Mutating an antibody Fv against a bacterial toxin 50 domain

A glutamine sits in the middle of this site, on a helix that also presents leucines and charged side chains. It belongs to a Bacterial toxin 50 domain-containing protein, and the binder is an antibody Fv. All structures and binding outcomes here are computational predictions, not measurements.

Target: MDRKGGETVVGHALQKHAGRNPDIWGKVKGGPDQINQMALKHLQEILDAPGEFHRVKNPRGIEFLEKKLSDGRGVRLNLDGTFKGFIDQ

Starting design: VH: QVQLQESGGGLVNLGGSMTLSCVASGFWFMYSPMSWVRQTPEKTLELVAAIDPFGDDTYYPDTLKGRVTISRDNAKKTLYLQMSSLNFEDTALYYCAREKLAEDSLSYWGQGTTVTVSS VL: DIELTQSPPSLPVSLGDQVSISCRSSQSLLNSDGNNLLHWYLQKPGQSPKLVIYKASNRASGVPDRFSGSGSGTDFTLKISRVAAEDLGLYFCSQSLQYPFTFGSGTKLEIK

Folding the sequences together gives this model.
């Protein structure tokens, strides 16, 4: 299964990051569907917010797009726009 | 900024089929839940279908289930509504709408495409 | 389905009037986060609906402060403090607490 406990990839990423940084992401609550919806809300808010994506390169030379808000929430996308992960550091 | 452009409406015979399209721009289409909403000649608004950003979850009202299908092509930033077994009650102006989750609402609507069912 | 009862169906006004539109829900629209998932749309003549108020009391971007929303649970009100010509049209309340999202029957705001 690509899902863990019925969570989407984005929902799973939120669960992980909210567990480490609840002051940034808020506390997650509810079942998999509620967590998935909370995660999608964060993602859409970051994408809609003012500010630009920046190209970044990892040590292996793979490029990503990153955007980070002043509230500490951020997202990393693959160059084709697909979700890679949340960032909060 | 946000733009939604519906097309594919027109005159259709009773019992017929048609597909509506909605081309989106000015926002991240692939991460937006999308809906079709219709407005009857009496100006009543009704949800016709909804789809999650990834295309996996769909919603249809019980009265439409089995004869409408919502789908999306995220690469083309296009939303579709396929309708069959059309009846006179399907005559309406059909809107494509984007859900903005911060507002928990259908925050942006297109201009609509008219479907007229005739005998 | 959640039924929304909107009143009045028609509201003739003079420019500058203060007006109120009522929306009553068949069940509470308060969600687990403490938000009332009731929204107001304006459809100007010949145009598509546009969001005016979301979550009962929040003005959408670009909406003048003469618009205000209030209410909780089952009873909601949209107020316009000084009606301008650009405010005329058909107003709908809508709920997004559960599928299907549903709409009120509309209130037509028009000149006397």
């Amino acid at each position: 299964m690509d899902r863990k406990g019925g969570e989407t990839v984005v929902g799973h990423a939120l669960q992980k990051h909210a567990g480490r940084n609840p002051d940034i992401w808020g506390k997650v609550k509810g079942g998999p569907d509620q967590i998935n919806q909370m995660a999608l809300k964060h993602l859409q808010e970051i994408l809609d917010a003012p500010g630009e994506f920046h190209r970044v390169k990892n040590p292996r030379g793979i490029e990503f797009l990153e955007k980070k808000l002043s509230d500490g929430r951020g997202v990393r996308l693959n160059l084709d726009g697909t979700f890679k992960g949340f960032i909060d550091q | 900024q946000v733009q939604l452009q519906e097309s594919g409406g027109g005159l259709v015979n009773l019992g017929g089929s048609m597909t509506l399209s909605c081309v989106a721009s000015g926002f991240w289409f692939m991460y937006s839940p999308m809906s079709w909403v219709r407005q009857t000649p009496e100006k009543t608004l009704e949800l016709v279908a909804a789809i999650d950003p990834f295309g996996d979850d769909t919603y249809y009202p019980d009265t439409l289930k089995g004869r409408v299908t919502i789908s999306r092509d995220n690469a083309k930033k296009t939303l579709y509504l396929q309708m069959s077994s059309l009846n006179f009650e399907d005559t309406a102006l059909y809107y494509c709408a984007r859900e903005k989750l911060a507002e928990d609402s259908l925050s942006y609507w297109g201009q609509g495409t008219t479907v007229t069912v005739s005998s | 389905d959640i039924e929304l009862t909107q009143s009045p169906p028609s509201l003739p006004v003079s420019l500058g009037d203060q007006v109120s539109i009522s929306c009553r829900s068949s069940q509470s629209l308060l969600n687990s986060d403490g938000n009332n998932l009731l929204h107001w749309y304006l459809q100007k003549p010949g145009q598509s609906p546009k969001l005016v108020i979301y979550k009962a009391s929040n003005r959408a971007s670009g909406v003048p402060d003469r618009f205000s929303g209030s209410g909780s649970g089952t009873d909601f009100t949209l107020k316009i403090s000084r009606v301008a010509a650009e405010d005329l049209g058909l107003y709908f309340c809508s709920q997004s607490l559960q599928y299907p999202f549903t709409f009120g029957s509309g209130t037509k705001l028009e000149i006397k």

Binder residues carry H: or L: for the heavy or light chain and are numbered sequentially along each chain. Target residues have no prefix.

In the starting model, that glutamine, Q44, hydrogen-bonds to the CDR-H3 backbone. Nearby, CDR-H1 aromatics cover L43, L47, F53 and L77, and H:R98 pairs with D48. Each trial is built on, and compared with, the best design so far.

Trial 1. H:D56N in CDR-H2 with H:A102S in CDR-H3 is predicted to be advantageous. H:56 has no lasting target contact in either form, and H:102 rests against E45 in both. A small polar serine may suit that acidic neighbor, but the contacts don't explain the gain. Both mutations are carried forward.

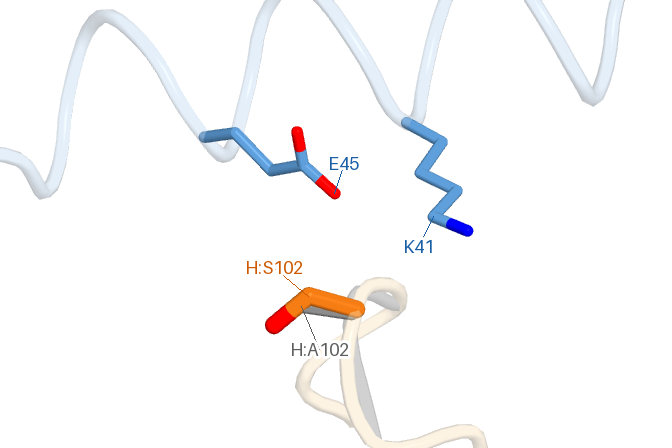
H:A102S near K41 and E45, with the old side chain gray, the new one orange and target residues blue. Throughout, dashed lines are the polar contacts of just the one model drawn; a bond that most other predictions lack is treated as absent in the text.

Trial 2. H:P53R in CDR-H2 plus H:R98Y in CDR-H3 is predicted to be severely damaging. No reliable binding pose emerges. The proline lay against L40, an awkward place for a long charged arginine, and tyrosine cannot reproduce the salt bridge to D48. Either could be responsible.

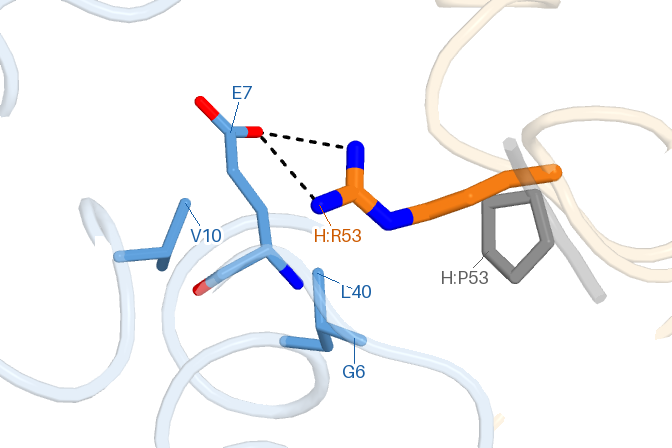
H:P53R with target residues G6, E7, V10 and L40.

Trial 3. Combining H:W28L in CDR-H1 with H:L101Y in CDR-H3 is predicted to be very damaging, leaving the complex uncertain. H:W28 covered L47, F53 and L77, while H:L101 fitted against L40, K41 and Q44. Leucine may underfill the first patch, and tyrosine may crowd the second.

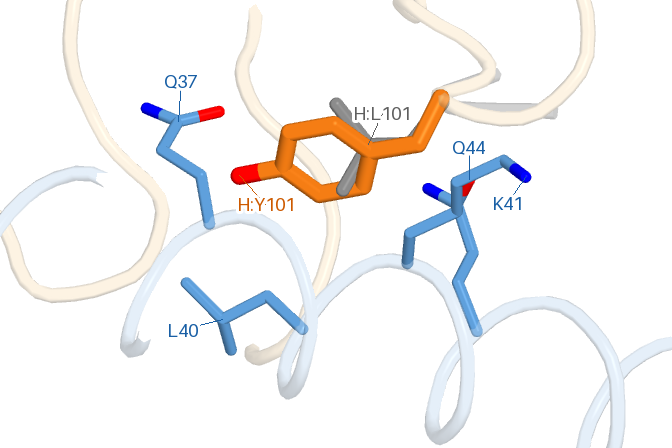
H:L101Y beside Q37, L40, K41 and Q44.

Trial 4. For H:R98K with L:D33A in CDR-L1, the prediction is damaging. Lysine still pairs with D48, but alanine gives up the light chain's salt bridge to K29. That loss could be the cause, as could replacing arginine's broad, hydrogen-bonding guanidinium group with an amine.

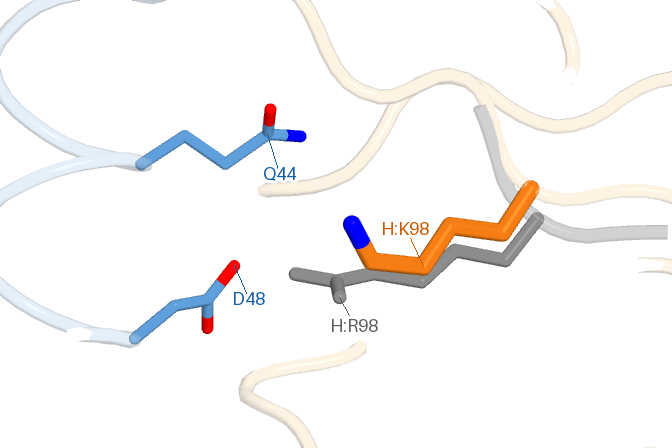
H:R98K alongside Q44 and D48.

Trial 5. H:P33A in CDR-H1 together with H:L101I is predicted to be damaging. Isoleucine keeps the leucine's contacts, while alanine loses the proline's faint touch on Q44. A backbone hydrogen bond to Q44 disappears at H:E99 and appears at H:Y31, suggesting that the loops settle differently.

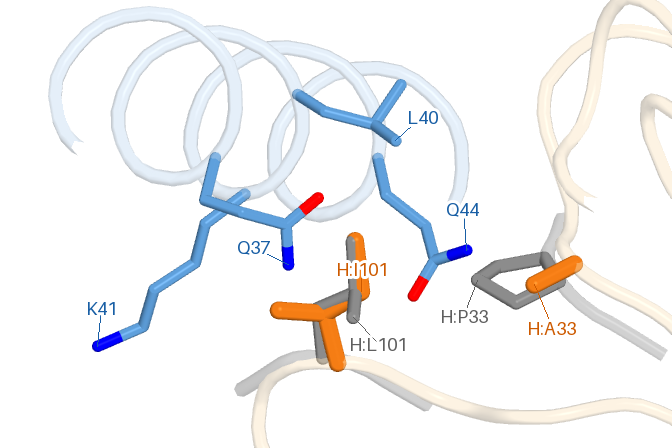
H:L101I and H:P33A around Q37, L40, K41 and Q44.

Trial 6. The pair H:Y31G, in CDR-H1, and H:R98Q is predicted to be highly damaging. The Fv can no longer be placed with confidence. The tyrosine lay against L40, L43 and L47 and hydrogen-bonded to the backbone of G81 and F83. Glycine offers no side chain for this, and glutamine has no charge for D48.

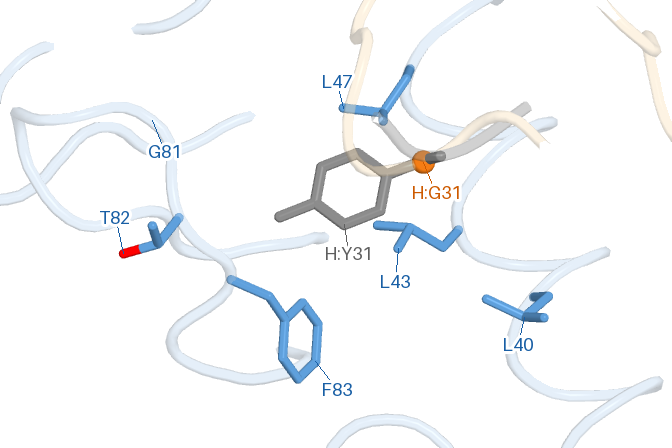
H:Y31G with L40, L43, L47 and the G81–F83 loop.

Trial 7. H:F54Y in CDR-H2 with H:L101D is predicted to be severely damaging, with no dependable pose. H:F54 touched M1, and tyrosine adds only a hydroxyl. The likelier culprit is aspartate, which puts a charge where leucine met the nonpolar L40.

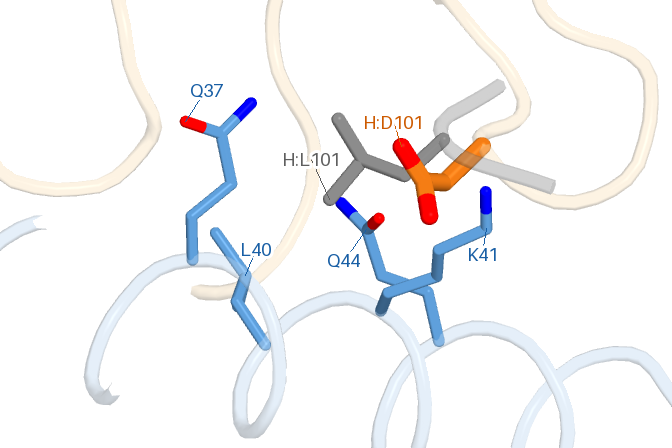
H:L101D near Q37, L40, K41 and Q44.

Trial 8. H:Y31T paired with H:L101I is predicted to be damaging. Threonine touches L43 and Q44 but reaches neither L47 nor the backbone of G81 and F83, and H:F54 now meets L40. Isoleucine again preserves the leucine's contacts, so the smaller H:31 is the more visible problem, though both may contribute.

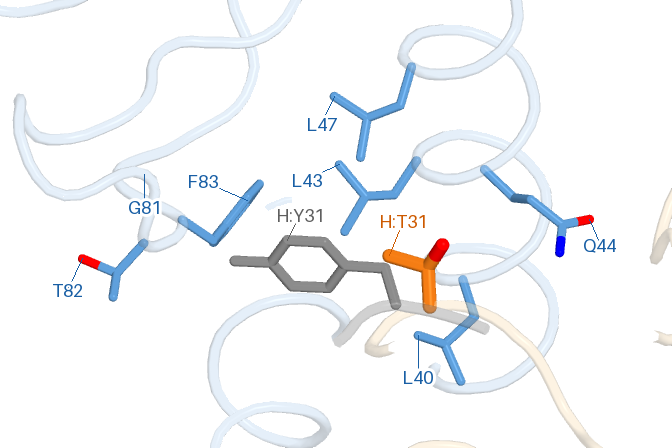
H:Y31T facing L40, L43, Q44, L47 and G81–F83.

Trial 9. Making H:S32A in CDR-H1 alongside H:R98K is predicted to be damaging. H:32 grazes Q44 before and after. Lysine only brushes Q44 and D48, without the salt bridge, so it may hold that acid less reliably than arginine.

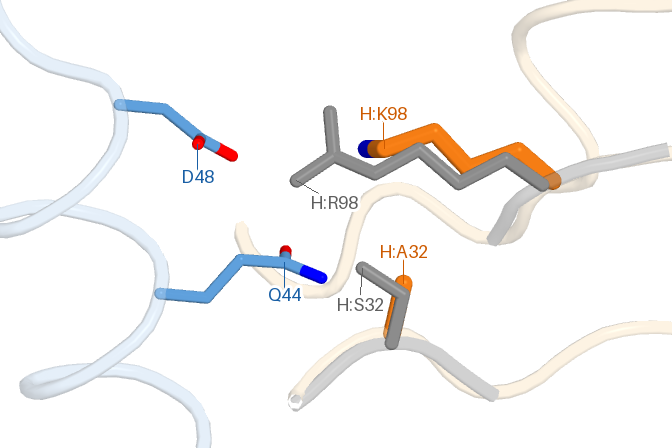
H:R98K and H:S32A next to Q44 and D48.

Trial 10. H:Y31F plus H:S102I comes out as damaging in the prediction. Phenylalanine contacts L43, L47 and F83, but the hydrogen bonds to the target loop vanish along with the hydroxyl. Isoleucine adds K41 to the E45 contact, placing a greasy group between charged residues. Both are plausible costs.

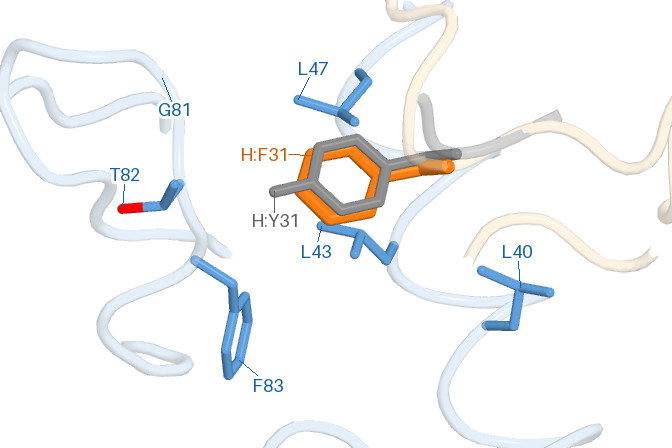
H:Y31F against L40, L43, L47 and G81–F83.

Trial 11. H:Y31R with H:P33A is predicted to be very damaging, and the pose is unresolved. Arginine brings charge to the leucines that the tyrosine ring covered, while losing the proline near Q44 may loosen CDR-H1.

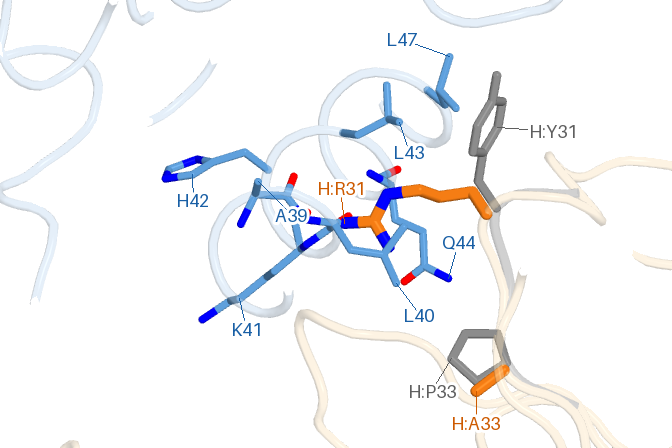
H:Y31R and H:P33A laid onto the earlier design's pose, beside target residues A39–Q44 and L47.

Trial 12. Together, H:Y31W and H:F54Y are predicted to be advantageous. Tryptophan keeps L43, L47 and the hydrogen bond to the G81 backbone. It gives up L40 and the bond to F83, but lies against V10, T82 and F83. H:54 moves from M1 to T8, and H:M30 now meets G81 and T82. The larger ring probably fills this hydrophobic region better while still donating a hydrogen bond, though its share of the gain isn't isolated. Both mutations are kept, which also points toward H:L101D as the problem in trial 7.

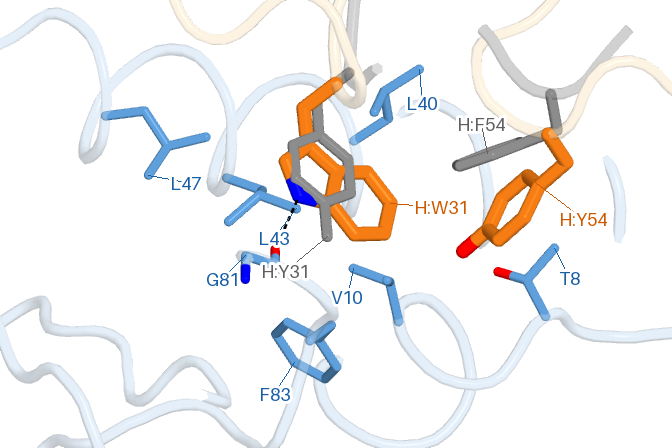
H:Y31W and H:F54Y among T8, V10, L40, L43, L47, G81 and F83.

Trial 13. H:D57E in CDR-H2 combined with H:R98K is predicted to be severely damaging. Glutamate gains a salt bridge to R3 where aspartate had no stable contact, and lysine retains the one to D48. These contacts don't account for the drop.

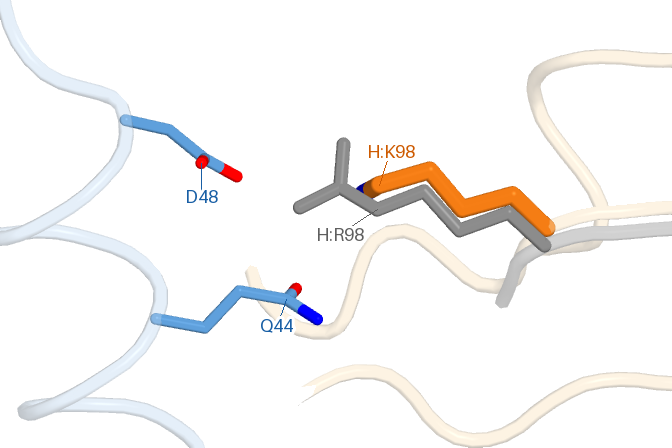
H:R98K with Q44 and D48.

Trial 14. In CDR-H3, H:E99M with H:K100T is predicted to be advantageous. H:99 keeps its backbone hydrogen bond to Q44, H:100 still only skims Q44 and D48, and H:R98 now also leans on Q44. With so little changing directly, the benefit may come from how the loop sits. Both mutations join the best design so far.

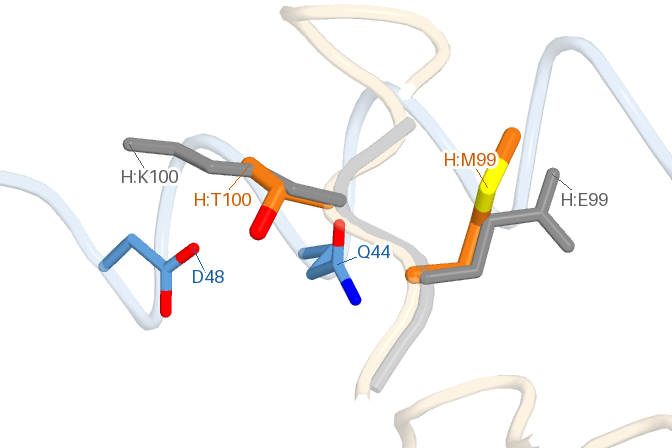
H:E99M and H:K100T near Q44 and D48.

Trial 15. The prediction for H:S32Y with H:R98K is highly damaging, with no trustworthy complex. Tyrosine may be too bulky where serine just reached Q44, and lysine may not replace the arginine's hold on Q44 and D48.

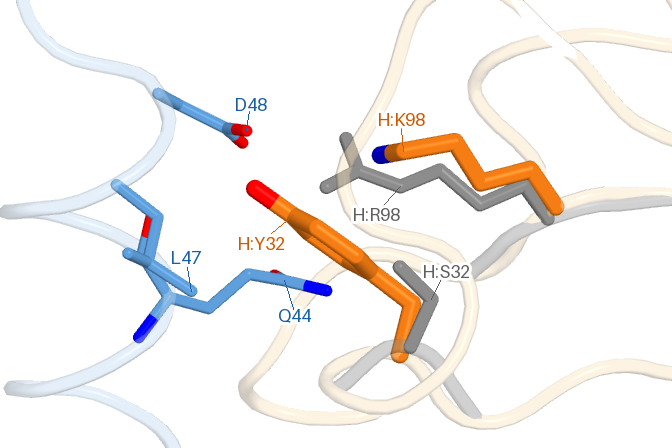
H:S32Y and H:R98K laid onto the earlier design's pose, by Q44, L47 and D48.

Trial 16. H:W28F plus H:Y59E in CDR-H2 is predicted to be damaging. Phenylalanine still meets L47, F53 and L77, and H:59 has no consistent target contact either way. The smaller ring may cover the patch less fully, but the contacts leave the cause open.

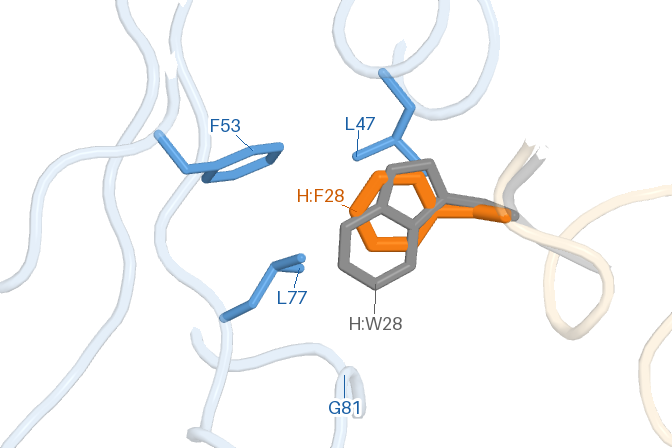
H:W28F beside L47, F53, L77 and G81.

Trial 17. H:W31F with H:S32G is predicted to be very damaging, and no convincing pose remains. Phenylalanine is smaller than the tryptophan that spanned V10, L43, L47, T82 and F83, and its ring cannot hydrogen-bond to G81. Glycine near Q44 may also make the loop floppier.

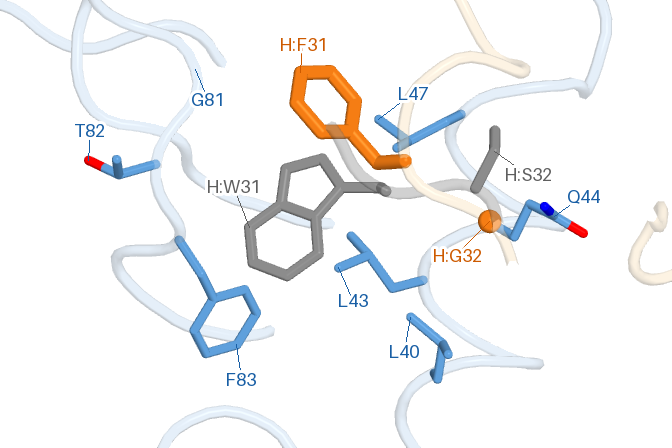
H:W31F and H:S32G laid onto the earlier design's pose, with L40, L43, Q44, L47 and G81–F83.

The best design overall comes from trial 14 and carries H:Y31W, H:F54Y, H:D56N, H:E99M, H:K100T and H:A102S. It is predicted to be far better than the start, with a confidently modelled interface.

Final design: VH: QVQLQESGGGLVNLGGSMTLSCVASGFWFMWSPMSWVRQTPEKTLELVAAIDPYGNDTYYPDTLKGRVTISRDNAKKTLYLQMSSLNFEDTALYYCARMTLSEDSLSYWGQGTTVTVSS VL: DIELTQSPPSLPVSLGDQVSISCRSSQSLLNSDGNNLLHWYLQKPGQSPKLVIYKASNRASGVPDRFSGSGSGTDFTLKISRVAAEDLGLYFCSQSLQYPFTFGSGTKLEIK

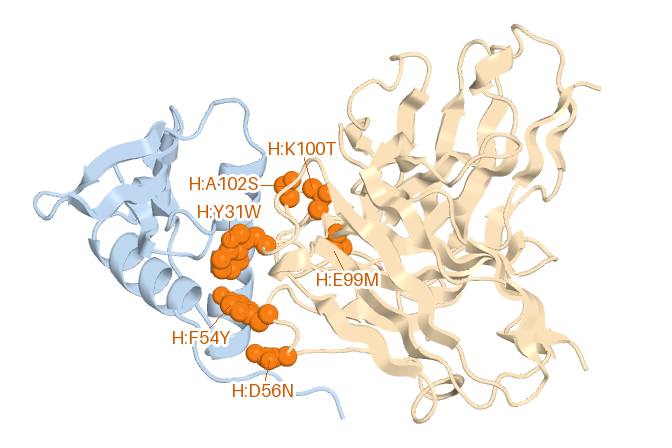
The final complex, with the target pale blue, the binder pale orange and side chains that differ from the start as orange spheres.

Because mutations always come in pairs, the preferences at single positions are inferences. The predictions favor large aromatics in CDR-H1: tryptophan at H:28 over L47, F53 and L77, and at H:31 a ring that both covers L43 and L47 and donates a hydrogen bond to the G81 backbone, with tryptophan faring best. Along the helix they favor proline at H:53 against L40, leucine at H:101 against L40, K41 and Q44, a small residue at H:102 by E45, and arginine at H:98 for D48. Q44 is held through the backbone of H:99 and H:101, supported by serine and proline at H:32 and H:33 nearby.

The predictions argue against shrinking the aromatics, putting charges against the target's leucines, or adding bulk at H:32 and H:101. Even conservative swaps deserve caution: every variant with H:R98K or H:L101I is predicted to do worse, including those that keep the same contacts at that position.